The target was a nucleic acid-binding protein from the Bacteroidota/Chlorobiota group, or possibly one domain of it: MTDANIWIDLHNADLLDAAFELDHTTWHTPNIIVRDEVLTVDRDLLVDLGLDVRTLSGDELNQILTLNGRYPQPSPKDLSVLVVADADNGIVVSGDGPLRAAAEAEEMTVHGVLWILDRLVEEPIITENRAVTALNAMLQQGARLPDEPVENRLDDWRSS

The starting design was a 63-residue minibinder: MPRRRRSREEKEERVRRKLRFGVEIFEELLEQYREGKISEEQFRRVLEALGRFLERVLEIMKQ

Co-folded model of the target and the binder:
């Protein structure tokens, strides 16, 4: 289960197609998120690639209201990610601090874009050289990633 | 009485944030109803939950 920033980062790194080639991975997003997120990455393109747009049920809307009582900072769009991930026994993929914190408090598995890069290299879908190029492109376009994990990956991928 | 004013302003902002949250849920509920993606029964259940949510906002205002 992903927020919109993950798709923007992948698009900027020219890895959008590659992400949908990952084995044993289905990408889901709540419909409330993609209704307004068409400025950079087209929803129809994502759906054509294999994105499952998940319609929130009435019970899931009620759960979002309940979660706001415990996590008042995240938006309804952010909390919808948690509700769908919990319902589907999925993982949360997000770089947003408040959403990641809420997901961890609910004992969900949380990952960021670096995890996606790791998987793309390990399966393999992309070369290590391509991963270096992609990671540098993300950084040049303003992705806020922790310095040490980034440097470790760049070192590993360049030395191979 | 500056301290009492700041506590009141913090409460009002919390209330405003809660109301904004409720509006976003209602807008999604209405959109799903218009698109035929939610039954009248489910619509009513969410609307009742929104009512309870708004009662909690009233309780915050009373504090």

The site combined nonpolar target residues (I32, L61, I64, L65 and P76) with polar and charged ones such as R35, D59 and N68. The binder's first helix contributed F21 and I25 to the packing, and its second contributed V46, L50 and F53. All structures, and every gain, loss or tie described here, were computed rather than measured.

## Trial 1: K18R

Binder K18, in the first helix, hydrogen-bonded to target N68. Arginine scored level with the start and was not kept. It bonded to the backbone of target P72 and lay against P76, apparently trading one interaction for others of similar worth.

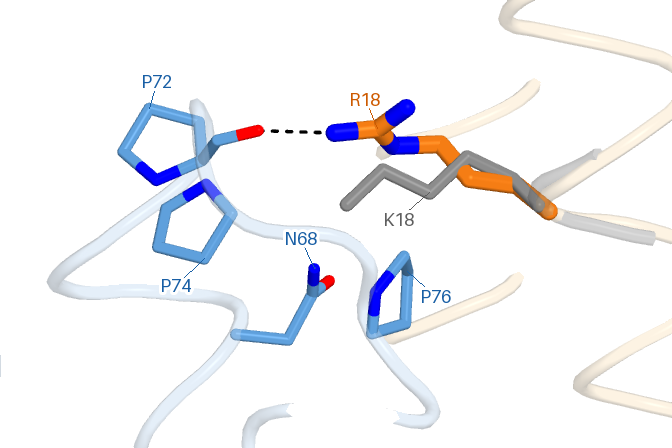
K18R near target N68, P72, P74 and P76, with the superimposed old side chain gray, the new one orange and target residues blue. Dashes in these pictures mark polar contacts in a single prediction; a bond that most other predictions lack is treated as absent in the text.

## Trial 2: R17E

The neighboring binder residue, R17, only grazed target P72 and Q73. R17E scored above the start and became the current lead. The glutamate hydrogen-bonded to target S75 and packed against S75 and P76, probably helping because a carboxylate is a good acceptor for a serine hydroxyl.

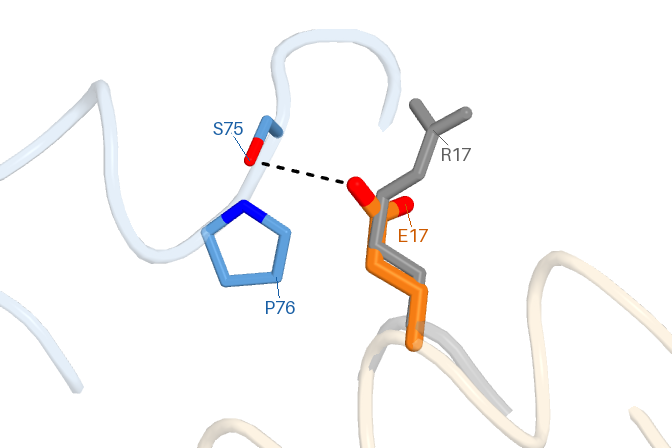
R17E, superimposed beside target S75 and P76.

## Trial 3: E24F and R45E

In the first helix, E24 formed a salt bridge with target K77 but sat near the like-charged D36; in the second, R45 brushed target D59 and N62. The pair scored below the current lead. F24 packed against target I32 and R35, while E45 hardly reached N62. Losing the salt bridge or placing an acid near D59 may have been responsible.

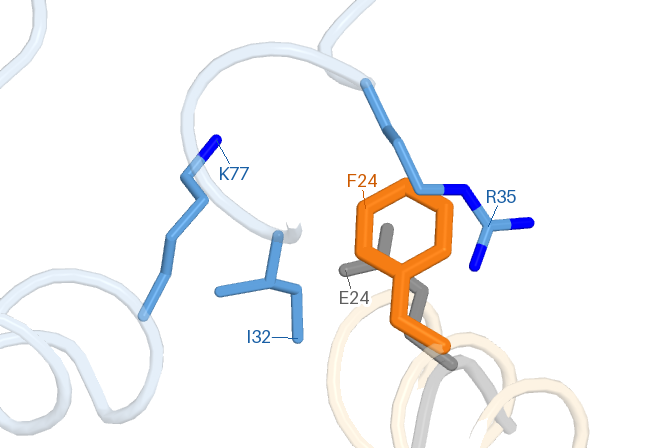
E24F with target I32, R35 and K77.

## Trial 4: K18S and F53H

K18 now lightly touched target N68, P72 and P76, while F53, in the second helix, rested on L65 and N68. This variant scored below the current lead. S18 made no lasting contact and H53 retained only L65, suggesting that the smaller side chains covered the site less well.

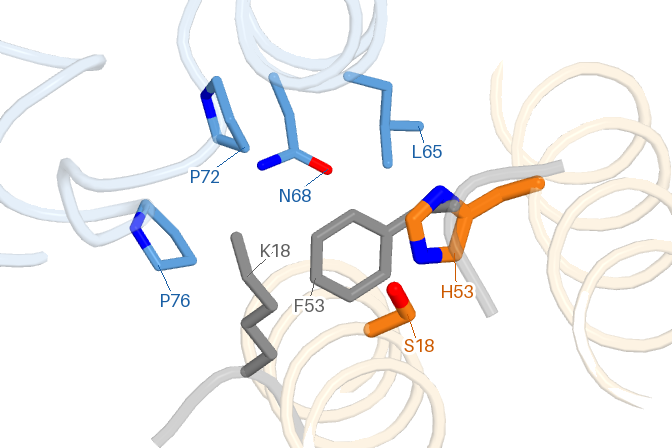
F53H and K18S with target L65, N68, P72 and P76.

## Trial 5: F21Y and R52W

F21 nestled against target I64, P76 and K77, whereas R52, in the second helix, skimmed N62. Replacing both scored far below the current lead, and the binder could not be placed reliably. A tyrosine hydroxyl might be hard to bury here, but no dependable contacts were available to support that idea.

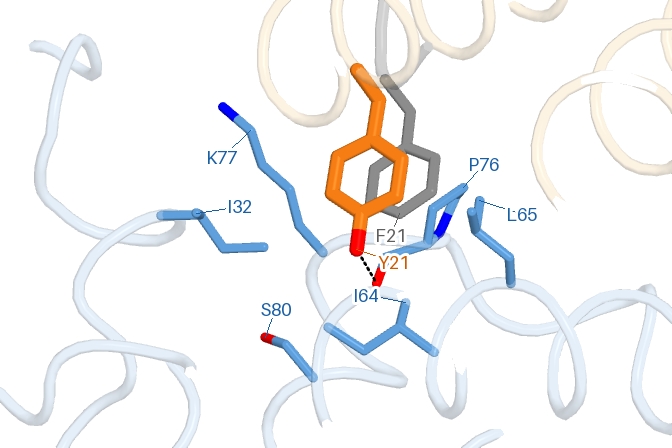
F21Y with target I32, I64, L65, P76, K77 and S80.

## Trial 6: K18R and Q42L

Both original residues made only glancing contacts: K18 with target N68, P72 and P76, and Q42, in the second helix, with D59. The combination scored above the current lead and replaced it. R18 bonded to the backbone of target P72 and P74 and packed against P76, while L42 covered G58 and D59. Glycine leaves the backbone exposed, which plausibly suited leucine. The earlier tie for K18R pointed toward Q42L, although that trial lacked E17.

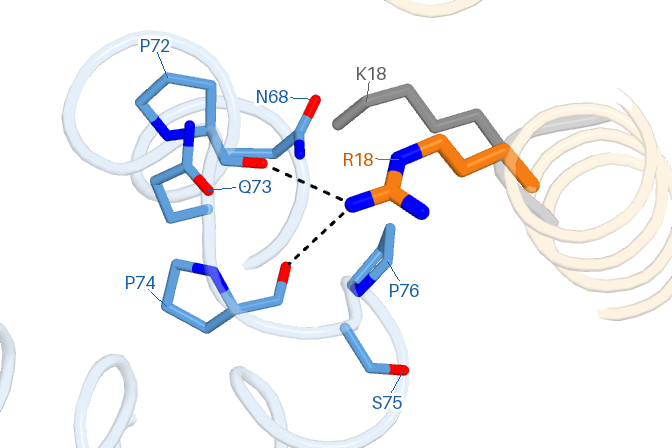
K18R with target N68 and P72 through P76.

## Trial 7: A49S

A49, in the second helix, sat against target L65. Serine scored about the same as the current lead and was not adopted. It kept that contact and added a hydrogen bond to target N62, which perhaps only repaid the cost of removing water from the hydroxyl.

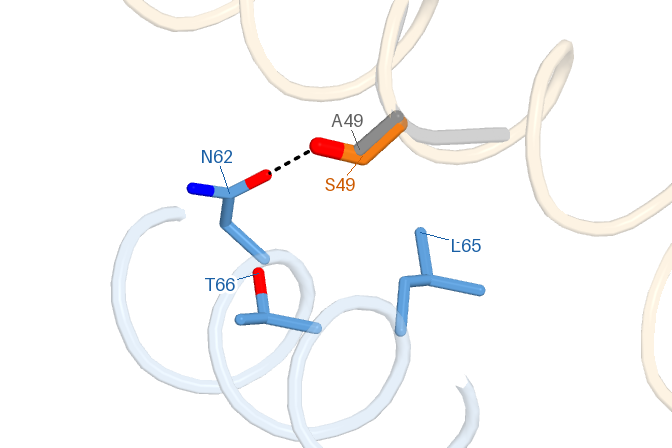
A49S with target N62, L65 and T66.

## Trial 8: M1Q and I38V

The terminal M1 had no stable target contact, and the loop residue I38 leaned on target G58. The variant scored level with the current lead, which stayed. Q1 remained free and V38 scarcely reached G58, so this loop contact seemed to matter little.

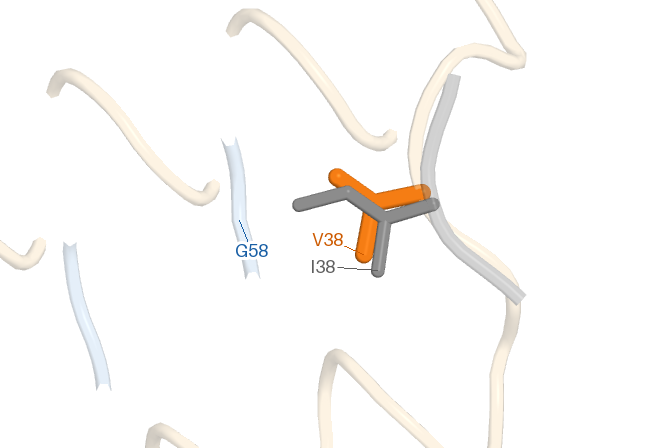
I38V beside target G58.

## Trial 9: I38V and R56Y

I38 touched target G58, while R56, in the second helix, hydrogen-bonded to target N68 and the L65 backbone and packed against N68 and G69. Together the substitutions scored below the current lead. V38 drew back from G58, and Y56 merely brushed N68 and P72. Since I38V had been tolerated, the lost arginine bonds were the likelier cause.

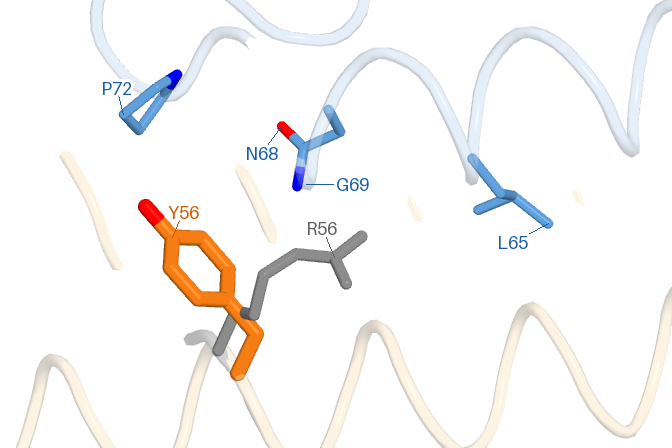
R56Y with target L65, N68, G69 and P72.

## Trial 10: Q32K and R56I

Binder Q32, in the first helix, bonded to the backbone of target L56 and G58, and binder R56 held target L65 and N68. The result scored on a par with the current lead and was set aside. K32 kept the L56 bond and lay along target S57, G58 and L61, possibly compensating for the bonds that I56 could not make.

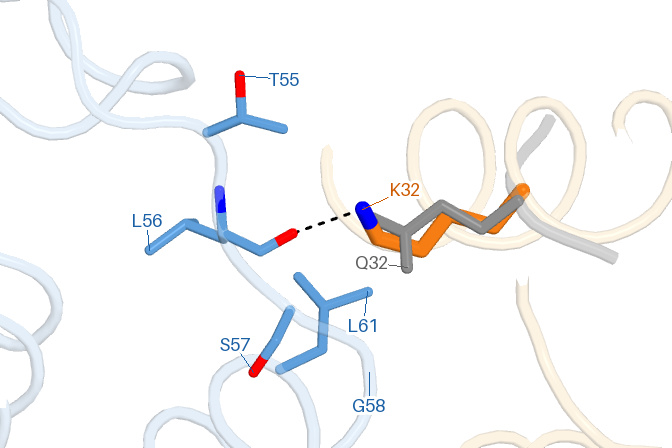
Q32K with target T55 through G58 and L61.

## Trial 11: E17Q and F21W

E17 hydrogen-bonded to target S75, and F21 fitted among target I32, I64, P76 and K77. This design scored far below the current lead. Q17 lost steady contact, and W21 packed only against S75 and P76. The larger ring may not have fitted where phenylalanine sat, but its effect could not be separated from the lost bond.

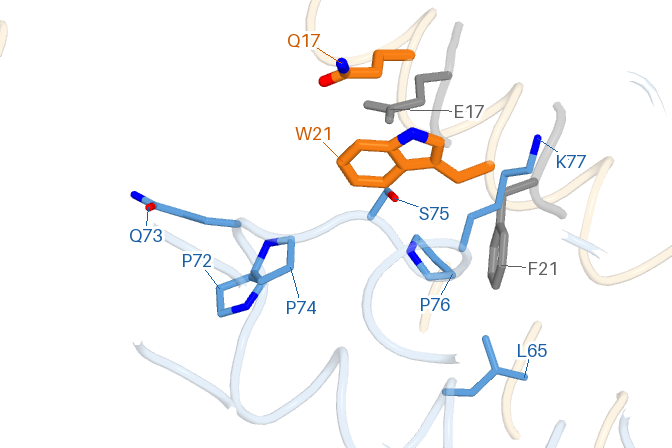
F21W and E17Q with target L65 and P72 through K77.

## Trial 12: R56H

Binder R56, with its bonds to target L65 and N68, was next replaced alone. Histidine scored below the current lead. It made no persistent target contact, probably lacking the reach that let arginine donate hydrogen bonds to this helix.

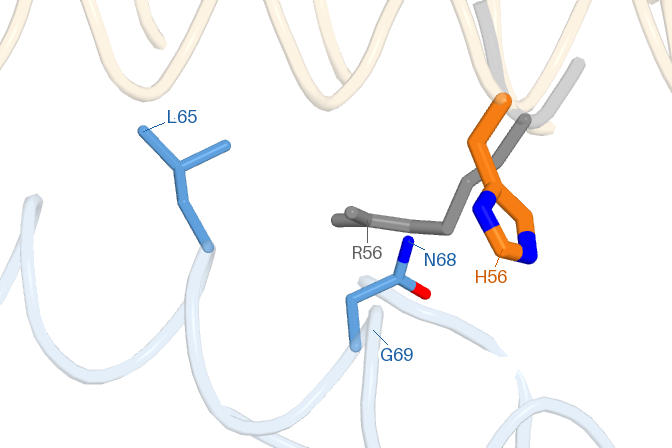
R56H with target L65, N68 and G69.

## Trial 13: L42N and A49D

L42 covered target G58 and D59, and A49 met L65. The double substitution scored far below the current lead. N42 only grazed D59 and N62, while D49 stayed against L65. Lost packing and a charge pressed onto a leucine were both plausible penalties.

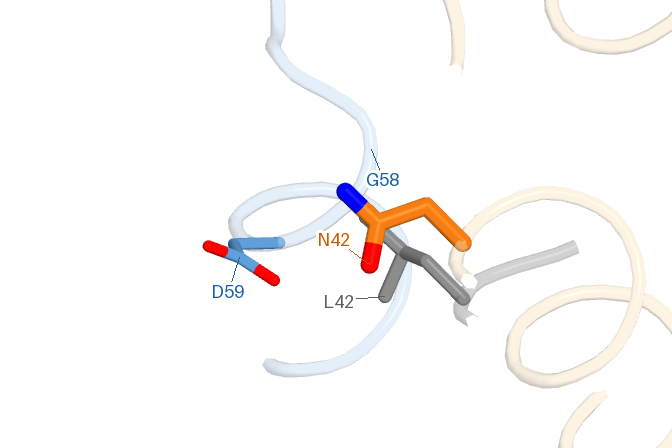
L42N with target G58 and D59.

## Trial 14: L42R and R56W

This trial altered both the L42 contact with target G58 and D59 and the R56 bonds to L65 and N68. It scored far below the current lead. R42 gained a salt bridge to D59, and W56 packed against N68, G69 and P72 without hydrogen bonding. Binder E17 also lost its bond to target S75, so the new contacts apparently could not offset the losses.

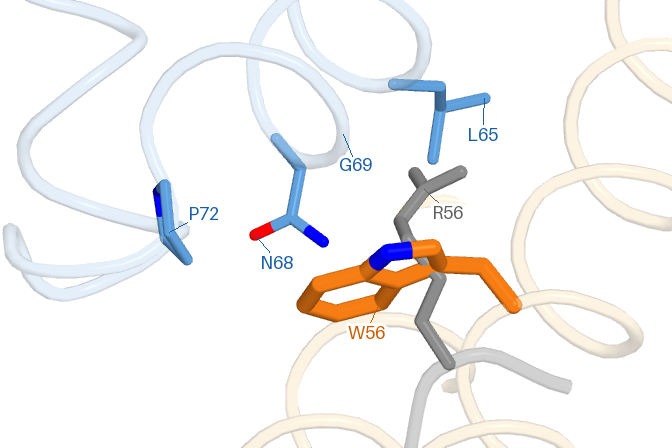
R56W with target L65, N68, G69 and P72.

## Trial 15: E24P and F53M

E24 by now hardly touched target R35, whereas F53 lay across L65, N68 and P76. The pair scored far below the current lead and gave no trustworthy model of the complex. Proline may have disrupted the first helix, though losing the aromatic ring could also have contributed.

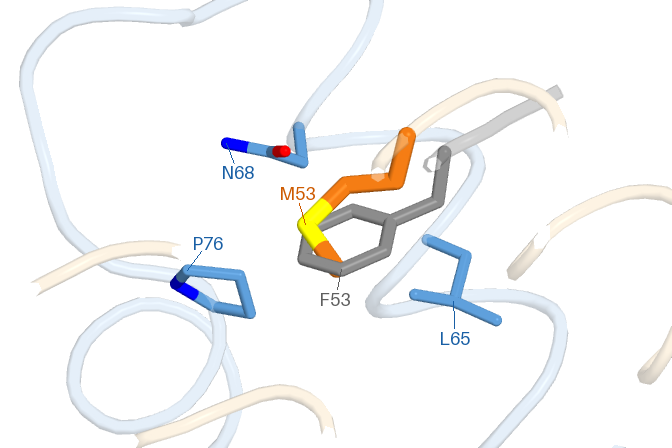
F53M with target L65, N68 and P76.

## Trial 16: E24Q and L42V

E24 skimmed target R35, and L42 rested on G58 and D59. Their replacements scored even with the current lead and were not retained. Q24 bonded to target K77 and the I32 backbone, while V42 kept only G58. Either both changes were tolerated or their effects cancelled.

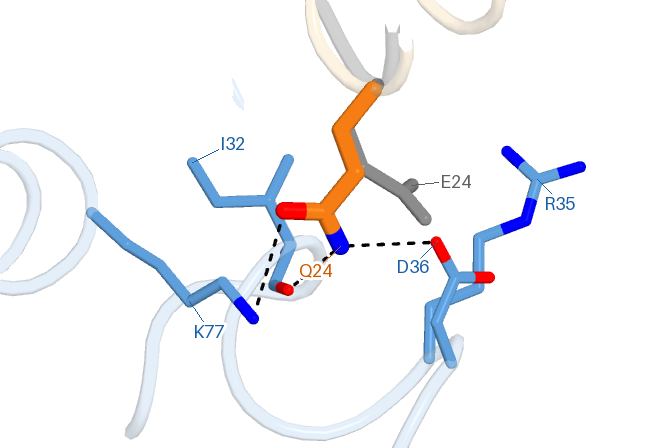
E24Q with target I32, R35, D36 and K77.

## Trial 17: E24F and I25V

These first-helix neighbors were loosely engaged, E24 with target R35 and I25 with L61 and L65. The variant scored above the current lead and succeeded it. F24 packed against target N31, I32, R35 and L56, V25 remained peripheral, and binder E27 gained a salt bridge to R35. The broader packing probably helped, but E24F was never tried alone. Its contrast with trial 3 could reflect the partner substitution, or that E24 no longer had a salt bridge to lose.

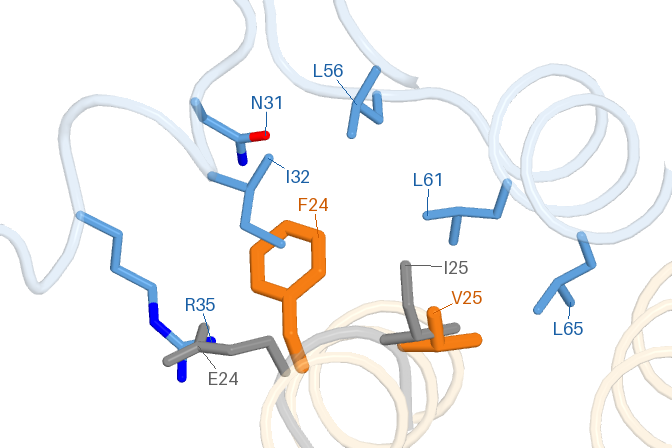
E24F and I25V with target N31, I32, R35, L56, L61 and L65.

## Trial 18: L42H

L42 still lay over target G58 and D59. Histidine scored far below the current lead. It kept both contacts and added hydrogen bonds to D59, although binder I38 left G58. The contacts did not explain so large a drop; burying a polar ring may have been costly.

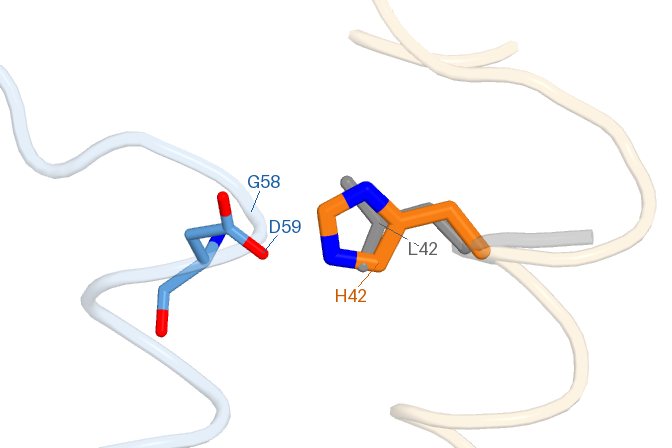
L42H with target G58 and D59.

## Trial 19: Q32S and V46L

Q32 bonded to the target L56 backbone, and V46, in the second helix, brushed G58, N62 and L65. This combination scored far below the current lead. S32 lost contact, and L46 packed against G58 and N62 while binder I38 and L42 came away from G58. Serine was probably too short, and leucine may have crowded out its neighbors.

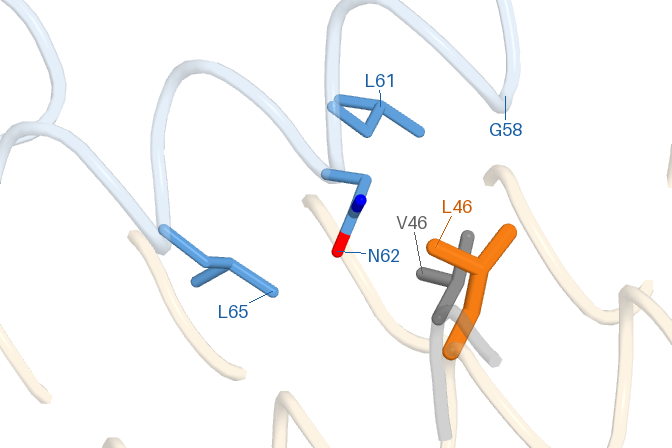
V46L with target G58, L61, N62 and L65.

## The resulting design

The best design, from trial 17, carried R17E, K18R, E24F, I25V and Q42L, and scored far above the start with a confidently predicted interface: MPRRRRSREEKEERVRERLRFGVFVFEELLEQYREGKISEELFRRVLEALGRFLERVLEIMKQ

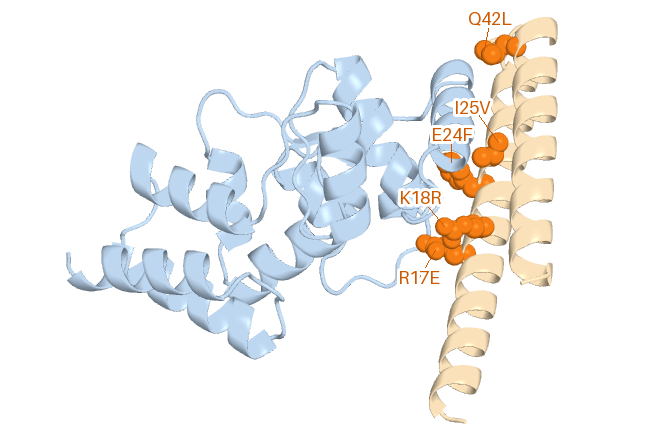
The final complex, with the target pale blue, the binder pale orange and substituted side chains as orange spheres.

On the binder's first helix, the predictions favored glutamate at 17 for target S75, phenylalanine at 21 between target I64 and P76, and a long hydrogen-bond donor at 32 for the target L56 backbone. Arginine at 18, bonding to the target's P72–P74 loop, and phenylalanine at 24, against target I32 and R35, were favored only alongside Q42L and I25V, respectively. On the second helix, they favored an aliphatic residue at 42 over target G58, nonpolar A49, L50 and F53 around target L65, and arginine at 56 reaching target N68.

The predictions most directly disfavored histidine at 42 or 56. Paired substitutions also argued, less decisively, against larger rings at 21, proline at 24, a short residue at 32, asparagine or arginine at 42, extra bulk at 46, charge at 49 and replacing F53. Added hydrogen bonds or salt bridges did not reliably improve a design, particularly where they came at the expense of a nonpolar side chain.